# Mutating a nanobody against a Comamonas thioredoxin family protein

The target was a thioredoxin family protein from Comamonas, possibly one domain of a longer chain. The binder was a 116-residue nanobody, numbered sequentially rather than by an antibody scheme.

Target sequence: MSMGTRPGTTLWQPITDCADLQTRLPSAPTALVLWGGTHCGVCQAIAPRLAAMAAEHFPQLPLLYVDCQATPAACAQYGVFTLPVLRLYVNGHSALEYARAFGVAQVQQEVAAVLARLAALED

Starting nanobody: QVQLVESGGGLVQPRGSLRLSCAASGFTSSLVFMSWYRQAPGKEREMVSTILWFSGTTNYSDSVKGRFTISRDNAKNTVYLHMNSLKPEDTAVYYCNAISKKKNPWGQGTQVTVSS

Computed backbone of the complex, before any changes:
Amino acid sequence: MSMGTRPGTTLWQPITDCADLQTRLPSAPTALVLWGGTHCGVCQAIAPRLAAMAAEHFPQLPLLYVDCQATPAACAQYGVFTLPVLRLYVNGHSALEYARAFGVAQVQQEVAAVLARLAALED
Amino acid sequence: QVQLVESGGGLVQPRGSLRLSCAASGFTSSLVFMSWYRQAPGKEREMVSTILWFSGTTNYSDSVKGRFTISRDNAKNTVYLHMNSLKPEDTAVYYCNAISKKKNPWGQGTQVTVSS
């Protein structure tokens, strides 16, 4: 089953090069990153639900996906040794972290709070 | 200019404890969160713990979960890292980091060494 396009759903952007991740995270005001893998059933189950939630509530939030089997350097470099890991980055710094088991509603609530705080702050 | 000063590092035996402090000066109400990072020789900096300033929500890396506790004192603009059950693998320079909308200063670091 491909991770291809579905109408109205924000897709996870695959990261296939650790250097790309190292460049993109400090440059992005915010980004949501999911570390997973092809043999991670939890990752496969939660990834489309997170994408649907983000498309509805945070349409401008970049969604980045790292396959730890395909790109092991991107996982090792970021200290990811168990799956899944989900992190919200702000200016390349981890603001929220979730590991192994977490709910989409919890993620939605906490991401919304950080983004709301950022929107309320003056430049 | 916001400045961060870490303190509290030192030499400690395995299974020992330390408390690190990070004092912020010049800080404004624009803070989103503060974090502790660490860097062992030959390795990249890694996140240890983060505290959201506005809510007090805390996050920990898996390697320290259950052993380390991040806390804050808003009156002193200070963040603490309470480290328990220390292991040789925790040996590193520990840095604090503060995140606002555009400014992300780092401290100069404090050395923690865990050895028998």

The site included a strand region around target His93, Ser94 and Glu97, a helix bearing Val114, Arg117 and Leu118, and a tail ending in Asp123. All structures and binding effects described here were predicted, and none was measured. In each round, a script mutated the best design so far, called the parent, and the variant was compared with it.

## Round 1: S35N and I99M

With S35N in CDR1 and I99M in CDR3, the modelled interface deteriorated sharply. Binder Asn35 only grazed target Ser94, as serine had, while Met99 kept isoleucine's contacts with target Val90 and His93 and added Asn91. Elsewhere, hydrogen bonds to target Ala95 and Asn91 disappeared. The pair may have shifted the binder, but neither mutation could be blamed individually.

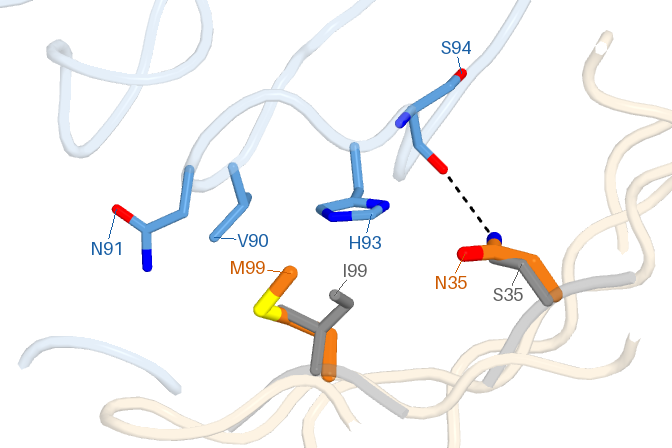
S35N and I99M beside target Val90, Asn91, His93 and Ser94, with old side chains gray, new ones orange and target residues blue. The close-ups each come from a single predicted structure, whose polar contacts are dashed; only those that persist from model to model count as bonds in the text.

## Round 2: I99Y

I99Y left the modelled interaction essentially unchanged, and the parent was kept. Tyrosine preserved the packing on target Val90 and His93 and added a hydrogen bond to Asn91. Other binder residues exchanged contacts, with Tyr37 losing its bond to the target Ser94 backbone. Gains and losses apparently cancelled.

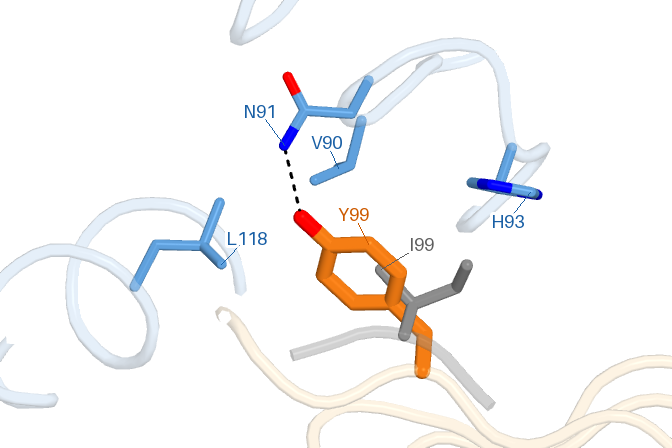
I99Y with target Val90, Asn91, His93 and Leu118.

## Round 3: S35Y and N104Q

Combining S35Y with N104Q in CDR3 made the modelled interaction much weaker. In the parent, binder Ser35 lay just within reach of target Ser94, and Asn104 hydrogen-bonded to target Asn91. The variant could not be placed reliably, so its contacts were unknown. Crowding by the bulky tyrosine was one possible cause.

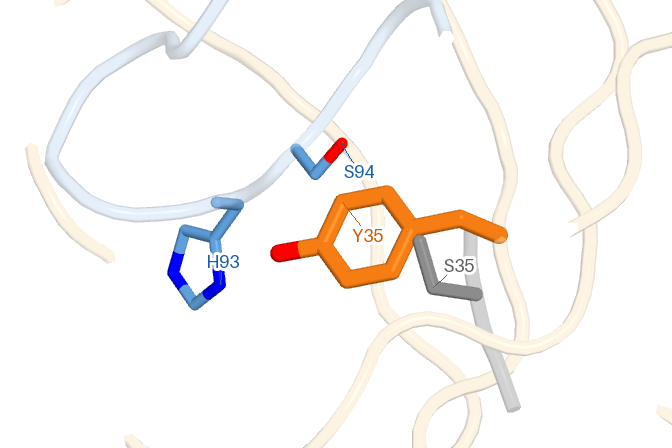
S35Y near target His93 and Ser94.

## Round 4: N97I and N104S

The CDR3 mutations N97I and N104S improved the modelled interface. Binder Ile97 packed against target His93, where asparagine had made a hydrogen bond. The shorter Ser104 let go of target Asn91 and only brushed His93, while binder Tyr37 moved its hydrogen bond from the target Ser94 backbone to His93.

A histidine ring offers a flat face as well as polar edges, so a nonpolar neighbour may have suited it. The credit belonged to the pair, and both mutations were carried forward.

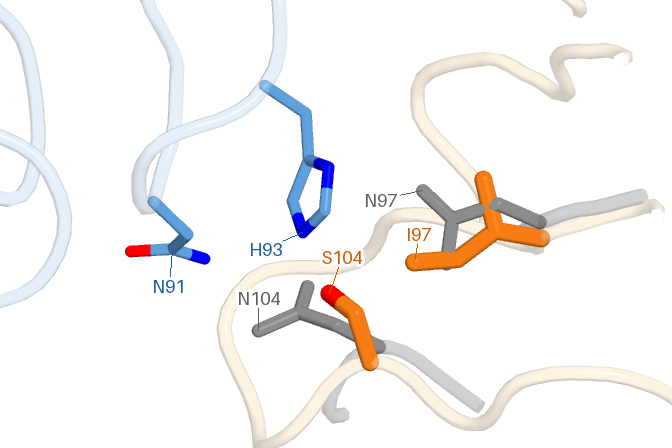
N97I and N104S with target Asn91 and His93.

## Round 5: S30R and I99V

The modelled interaction got stronger with S30R in CDR1 and I99V, and this variant became the parent. Binder Arg30, like serine, hardly touched target Arg117 and Leu121, and Val99 retained the packing on target His93. Binder Tyr37 returned to the target Ser94 backbone, and binder Lys65 no longer sat close to the like-charged target Arg100. These indirect changes may have helped, since the mutated residues' own contacts explained little.

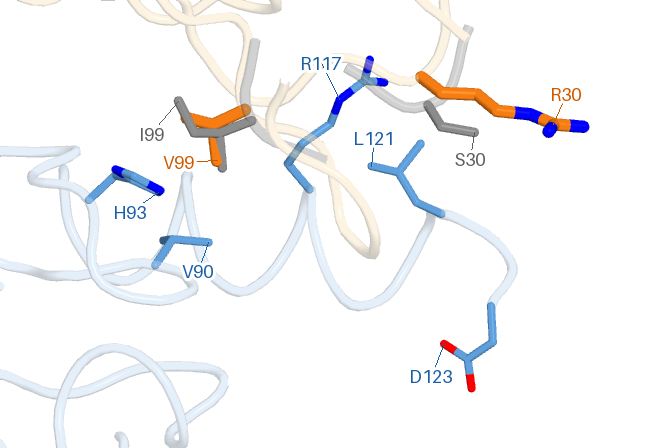
S30R and I99V with target Val90, His93, Arg117, Leu121 and Asp123.

## Round 6: R30H and N59R

R30H together with N59R in CDR2 weakened the modelled interaction. Binder position 30 stayed peripheral. Asn59 had hydrogen-bonded to the backbone of target Ala95 and Glu97 and packed on Leu96; arginine lost the Ala95 bond but formed a salt bridge with target Glu110. An exposed salt bridge often gains little over contact with water, and this one did not rescue the pair.

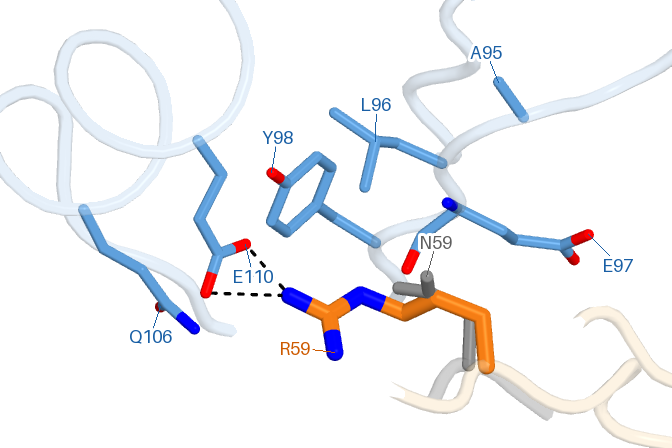
N59R with target Ala95, Leu96, Glu97, Tyr98, Gln106 and Glu110.

## Round 7: R30K and T50D

After R30K and the CDR2 mutation T50D, the modelled interface deteriorated. Lysine remained as marginal as arginine. Binder Thr50 had hydrogen-bonded to the target Ser94 backbone and packed on Ala95, whereas aspartate scarcely reached either. T50D was the likelier cause, since aspartate lacks threonine's hydroxyl donor and methyl group, but it was not tested alone.

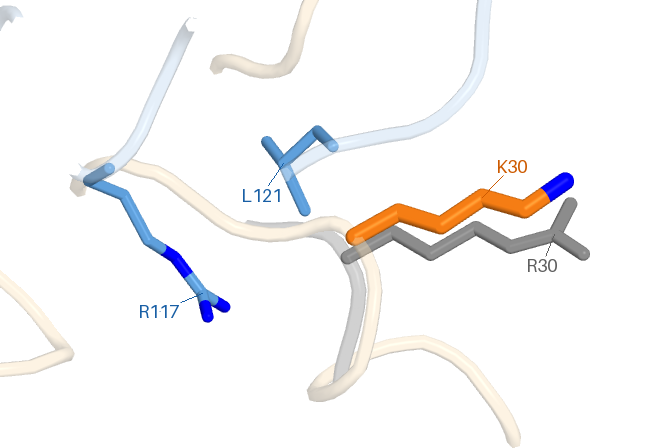
R30K near target Arg117 and Leu121.

## Round 8: L31F and N59D

Pairing L31F in CDR1 with N59D gave a weaker modelled interaction. Binder position 31 bonded to target Arg117 through its backbone, and phenylalanine preserved that link. Binder Asp59 kept the bond to the target Glu97 backbone but lost Ala95 and Leu96, packing on Glu97 instead. Binder Met47 also lost contact with that glutamate.

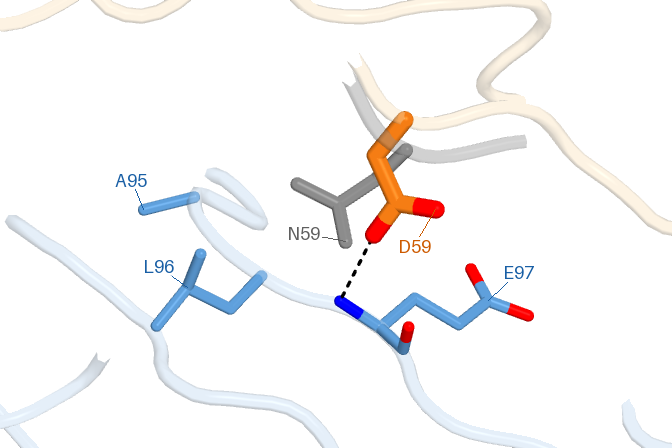
N59D with target Ala95, Leu96 and Glu97.

## Round 9: N59D

N59D on its own also made the modelled interface deteriorate. The same contacts with target Ala95 and Leu96 vanished, so L31F was not needed for a setback. Aspartate matches asparagine in size, but its side chain cannot donate a hydrogen bond, and its negative charge was probably unwelcome beside target Glu97.

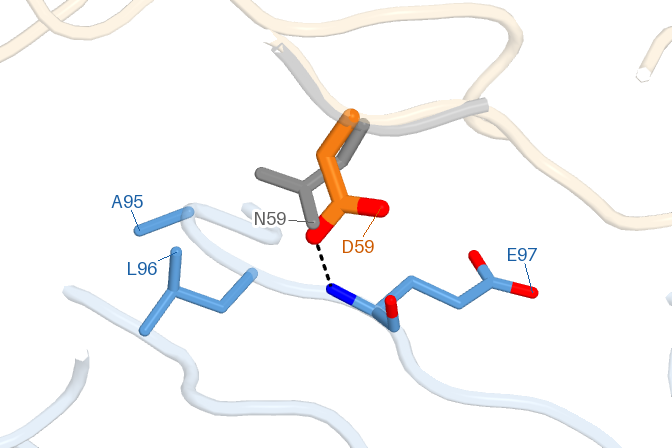
The single mutation N59D beside target Ala95, Leu96 and Glu97.

## Round 10: R30S and V32F

The modelled interaction got weaker with R30S and V32F in CDR1. Binder Val32 had only skimmed the target helix, while phenylalanine packed on target Val90, Val114, Arg117, Leu118 and Leu121. However, binder Ser29 and Leu31 lost their backbone bonds to Arg117, and binder Leu52 left Val114. The ring may have gained its contacts by displacing the loop, although reverting position 30 could also have contributed.

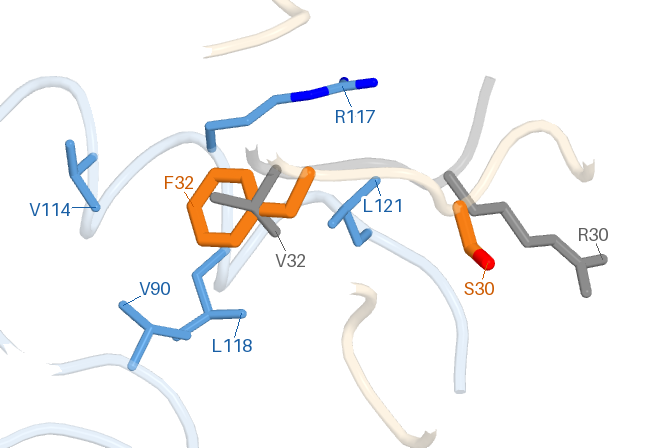
R30S and V32F with target Val90, Val114, Arg117, Leu118 and Leu121.

## Round 11: R30K and F33Q

R30K with F33Q in CDR1 caused the modelled interface to deteriorate. Binder Phe33 had lain across target Val90, His93, Ser94 and Ala95. Glutamine kept the packing on Ala95 and hydrogen-bonded to the Ser94 backbone, while binder Tyr37 lost its own bond there. The new polar contact thus seemed an exchange rather than a gain. Lys30 stayed at the margin, its share uncertain.

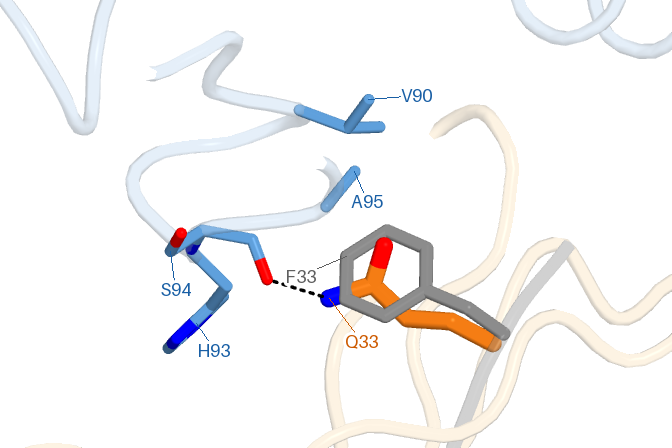
F33Q with target Val90, His93, Ser94 and Ala95.

## Round 12: F33A and S55N

With F33A and the CDR2 mutation S55N, the modelled interface held about level, and the parent stayed. Binder Ala33 packed only on target Ala95, and Asn55 came faintly within reach of target Ala113. Binder Ser35 gained a hydrogen bond to the target Ser94 backbone, which may have helped offset the missing ring. Phenylalanine was therefore not indispensable in this combination.

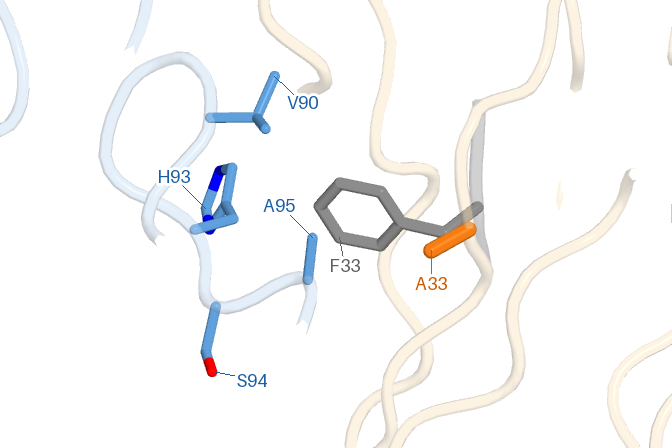
F33A with target Val90, His93, Ser94 and Ala95.

## Round 13: I97W and K101R

The CDR3 pair I97W and K101R greatly weakened the modelled interaction. In the parent, binder Ile97 rested on target His93, while Lys101 hydrogen-bonded to target Asn91 and the backbone of Leu118 and Leu121, and formed a salt bridge with Asp123. No dependable arrangement emerged for the variant. Tryptophan may have been too large, or arginine's broad tip may have fitted the lysine site poorly.

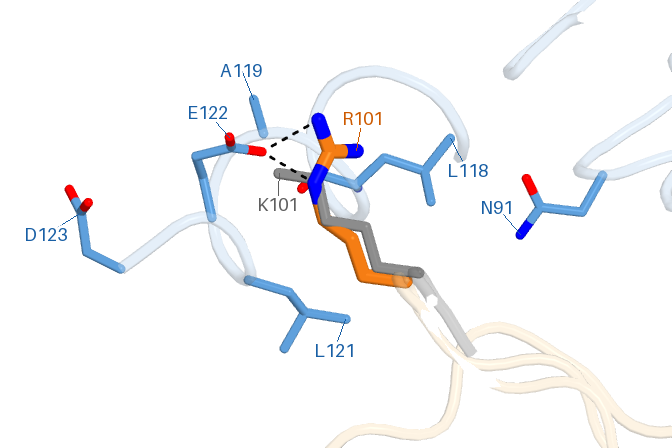
K101R with target Asn91, Leu118, Ala119, Leu121, Glu122 and Asp123.

## Round 14: F54P

F54P in CDR2 improved the modelled interface and was carried forward. Phenylalanine had packed on target Ala113, Val114 and Arg117, while proline touched only Arg117. Binder Thr50 switched its hydrogen bond from the target Ser94 backbone to Ala95, which binder Asn59 released. Binder Met47 gained packing on target Ser94, as did binder Asp62 on target Ala99. Proline may have stiffened the loop, or losing the ring may have let the binder settle against the strand.

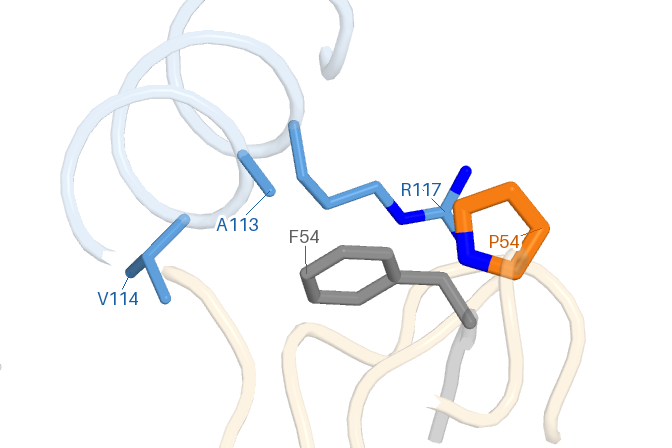
F54P beside target Ala113, Val114 and Arg117.

## Round 15: N59D and S100F

N59D with S100F in CDR3 made the modelled interaction weaker. Binder Phe100 had as little contact with target Asn91 as serine did. Asp59 again traded packing on target Leu96 for Glu97, and binder Thr50 lost its bond to target Ala95. This fitted the earlier inference that an acid was poorly suited to binder position 59.

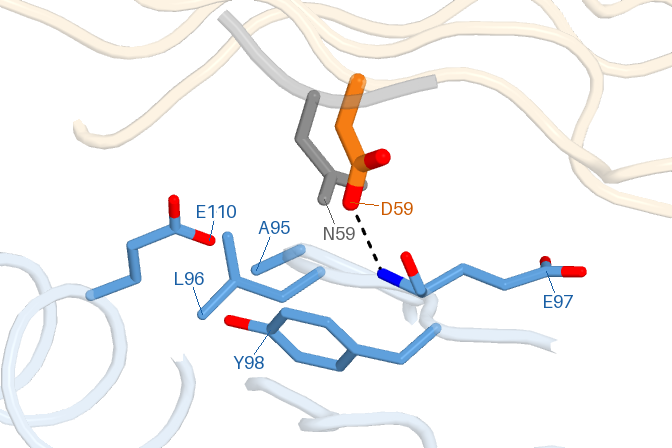
N59D with target Ala95, Leu96, Glu97, Tyr98 and Glu110.

## Round 16: F33I

The modelled interface deteriorated markedly with F33I. Isoleucine kept contact with target Ala95 but lost Val90 and Ser94, and binder Val99 picked up Val90. Lost packing alone could not explain the size of the drop, because alanine had been tolerated, albeit with S55N and in an earlier parent. Isoleucine's branching near the backbone may have fitted awkwardly here.

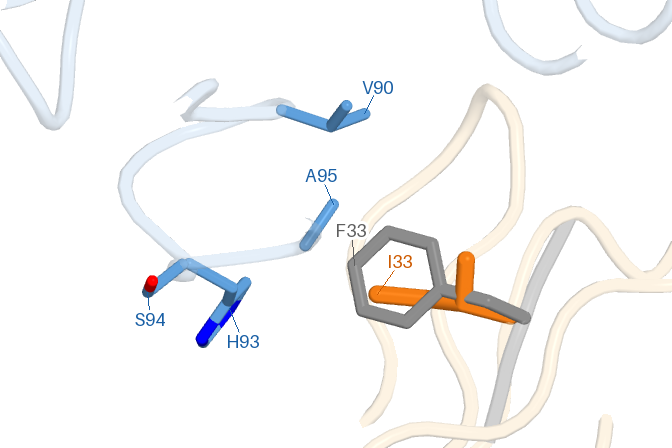
F33I with target Val90, His93, Ser94 and Ala95.

## Round 17: S35F

S35F made the modelled interaction far weaker. Phenylalanine packed on target His93, but binder Trp106 lost its contact with that residue, and binder Tyr37 and Arg30 lost their bonds to the backbone of target Ser94 and Glu122, respectively. The ring seemed to disrupt its neighbours. Every variant that enlarged binder Ser35 fared badly, though only this one isolated the position.

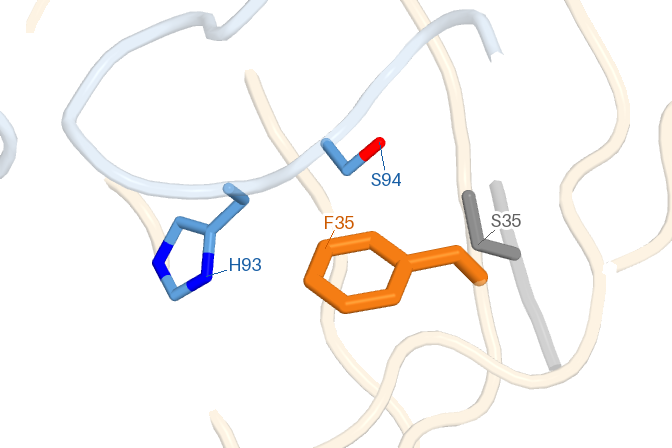
S35F near target His93 and Ser94.

## The final design

The best design came from round 14 and carried S30R, F54P, N97I, I99V and N104S. Its modelled interface was much improved over the start and was predicted with confidence.

Final nanobody: QVQLVESGGGLVQPRGSLRLSCAASGFTSRLVFMSWYRQAPGKEREMVSTILWPSGTTNYSDSVKGRFTISRDNAKNTVYLHMNSLKPEDTAVYYCIAVSKKKSPWGQGTQVTVSS

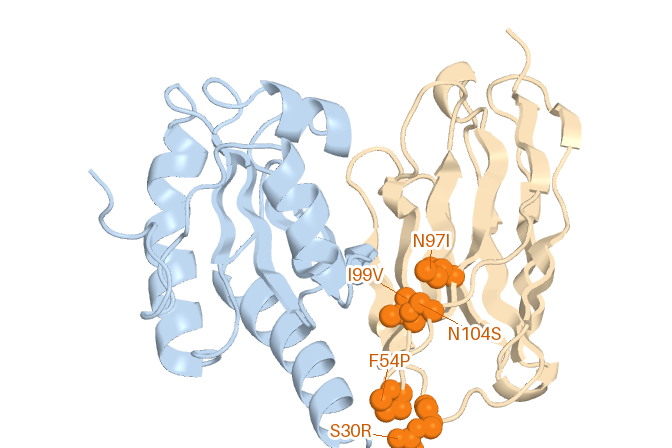
The whole final complex, with the target pale blue, the binder pale orange and side chains that differ from the start as orange spheres.

## What this target wants from a binder

Along the target strand, the predictions favored uncharged hydrogen-bonding side chains: binder Tyr37, Thr50 and Asn59 met the backbone of Ser94, Ala95 and Glu97. Binder Phe33 covered target Val90 and Ala95, while Ile97, Val99 and Trp106 gave target His93 nonpolar company.

At the target helix, they favored a compact proline at binder position 54 and CDR1 backbone bonds to Arg117. Complementary charges sat at the ends of the site, with binder Lys101 against target Asp123 and binder Asp62 against target Arg100, although neither was tested alone.

The predictions argued most clearly against bulk at binder position 35, isoleucine at 33 and aspartate at 59. Aspartate at 50, glutamine at 33, phenylalanine at 32, arginine at 59 and the I97W and K101R pair were also disfavored, on evidence from combined mutations only. Extra contacts did not reliably help, especially when existing backbone hydrogen bonds were lost along the way.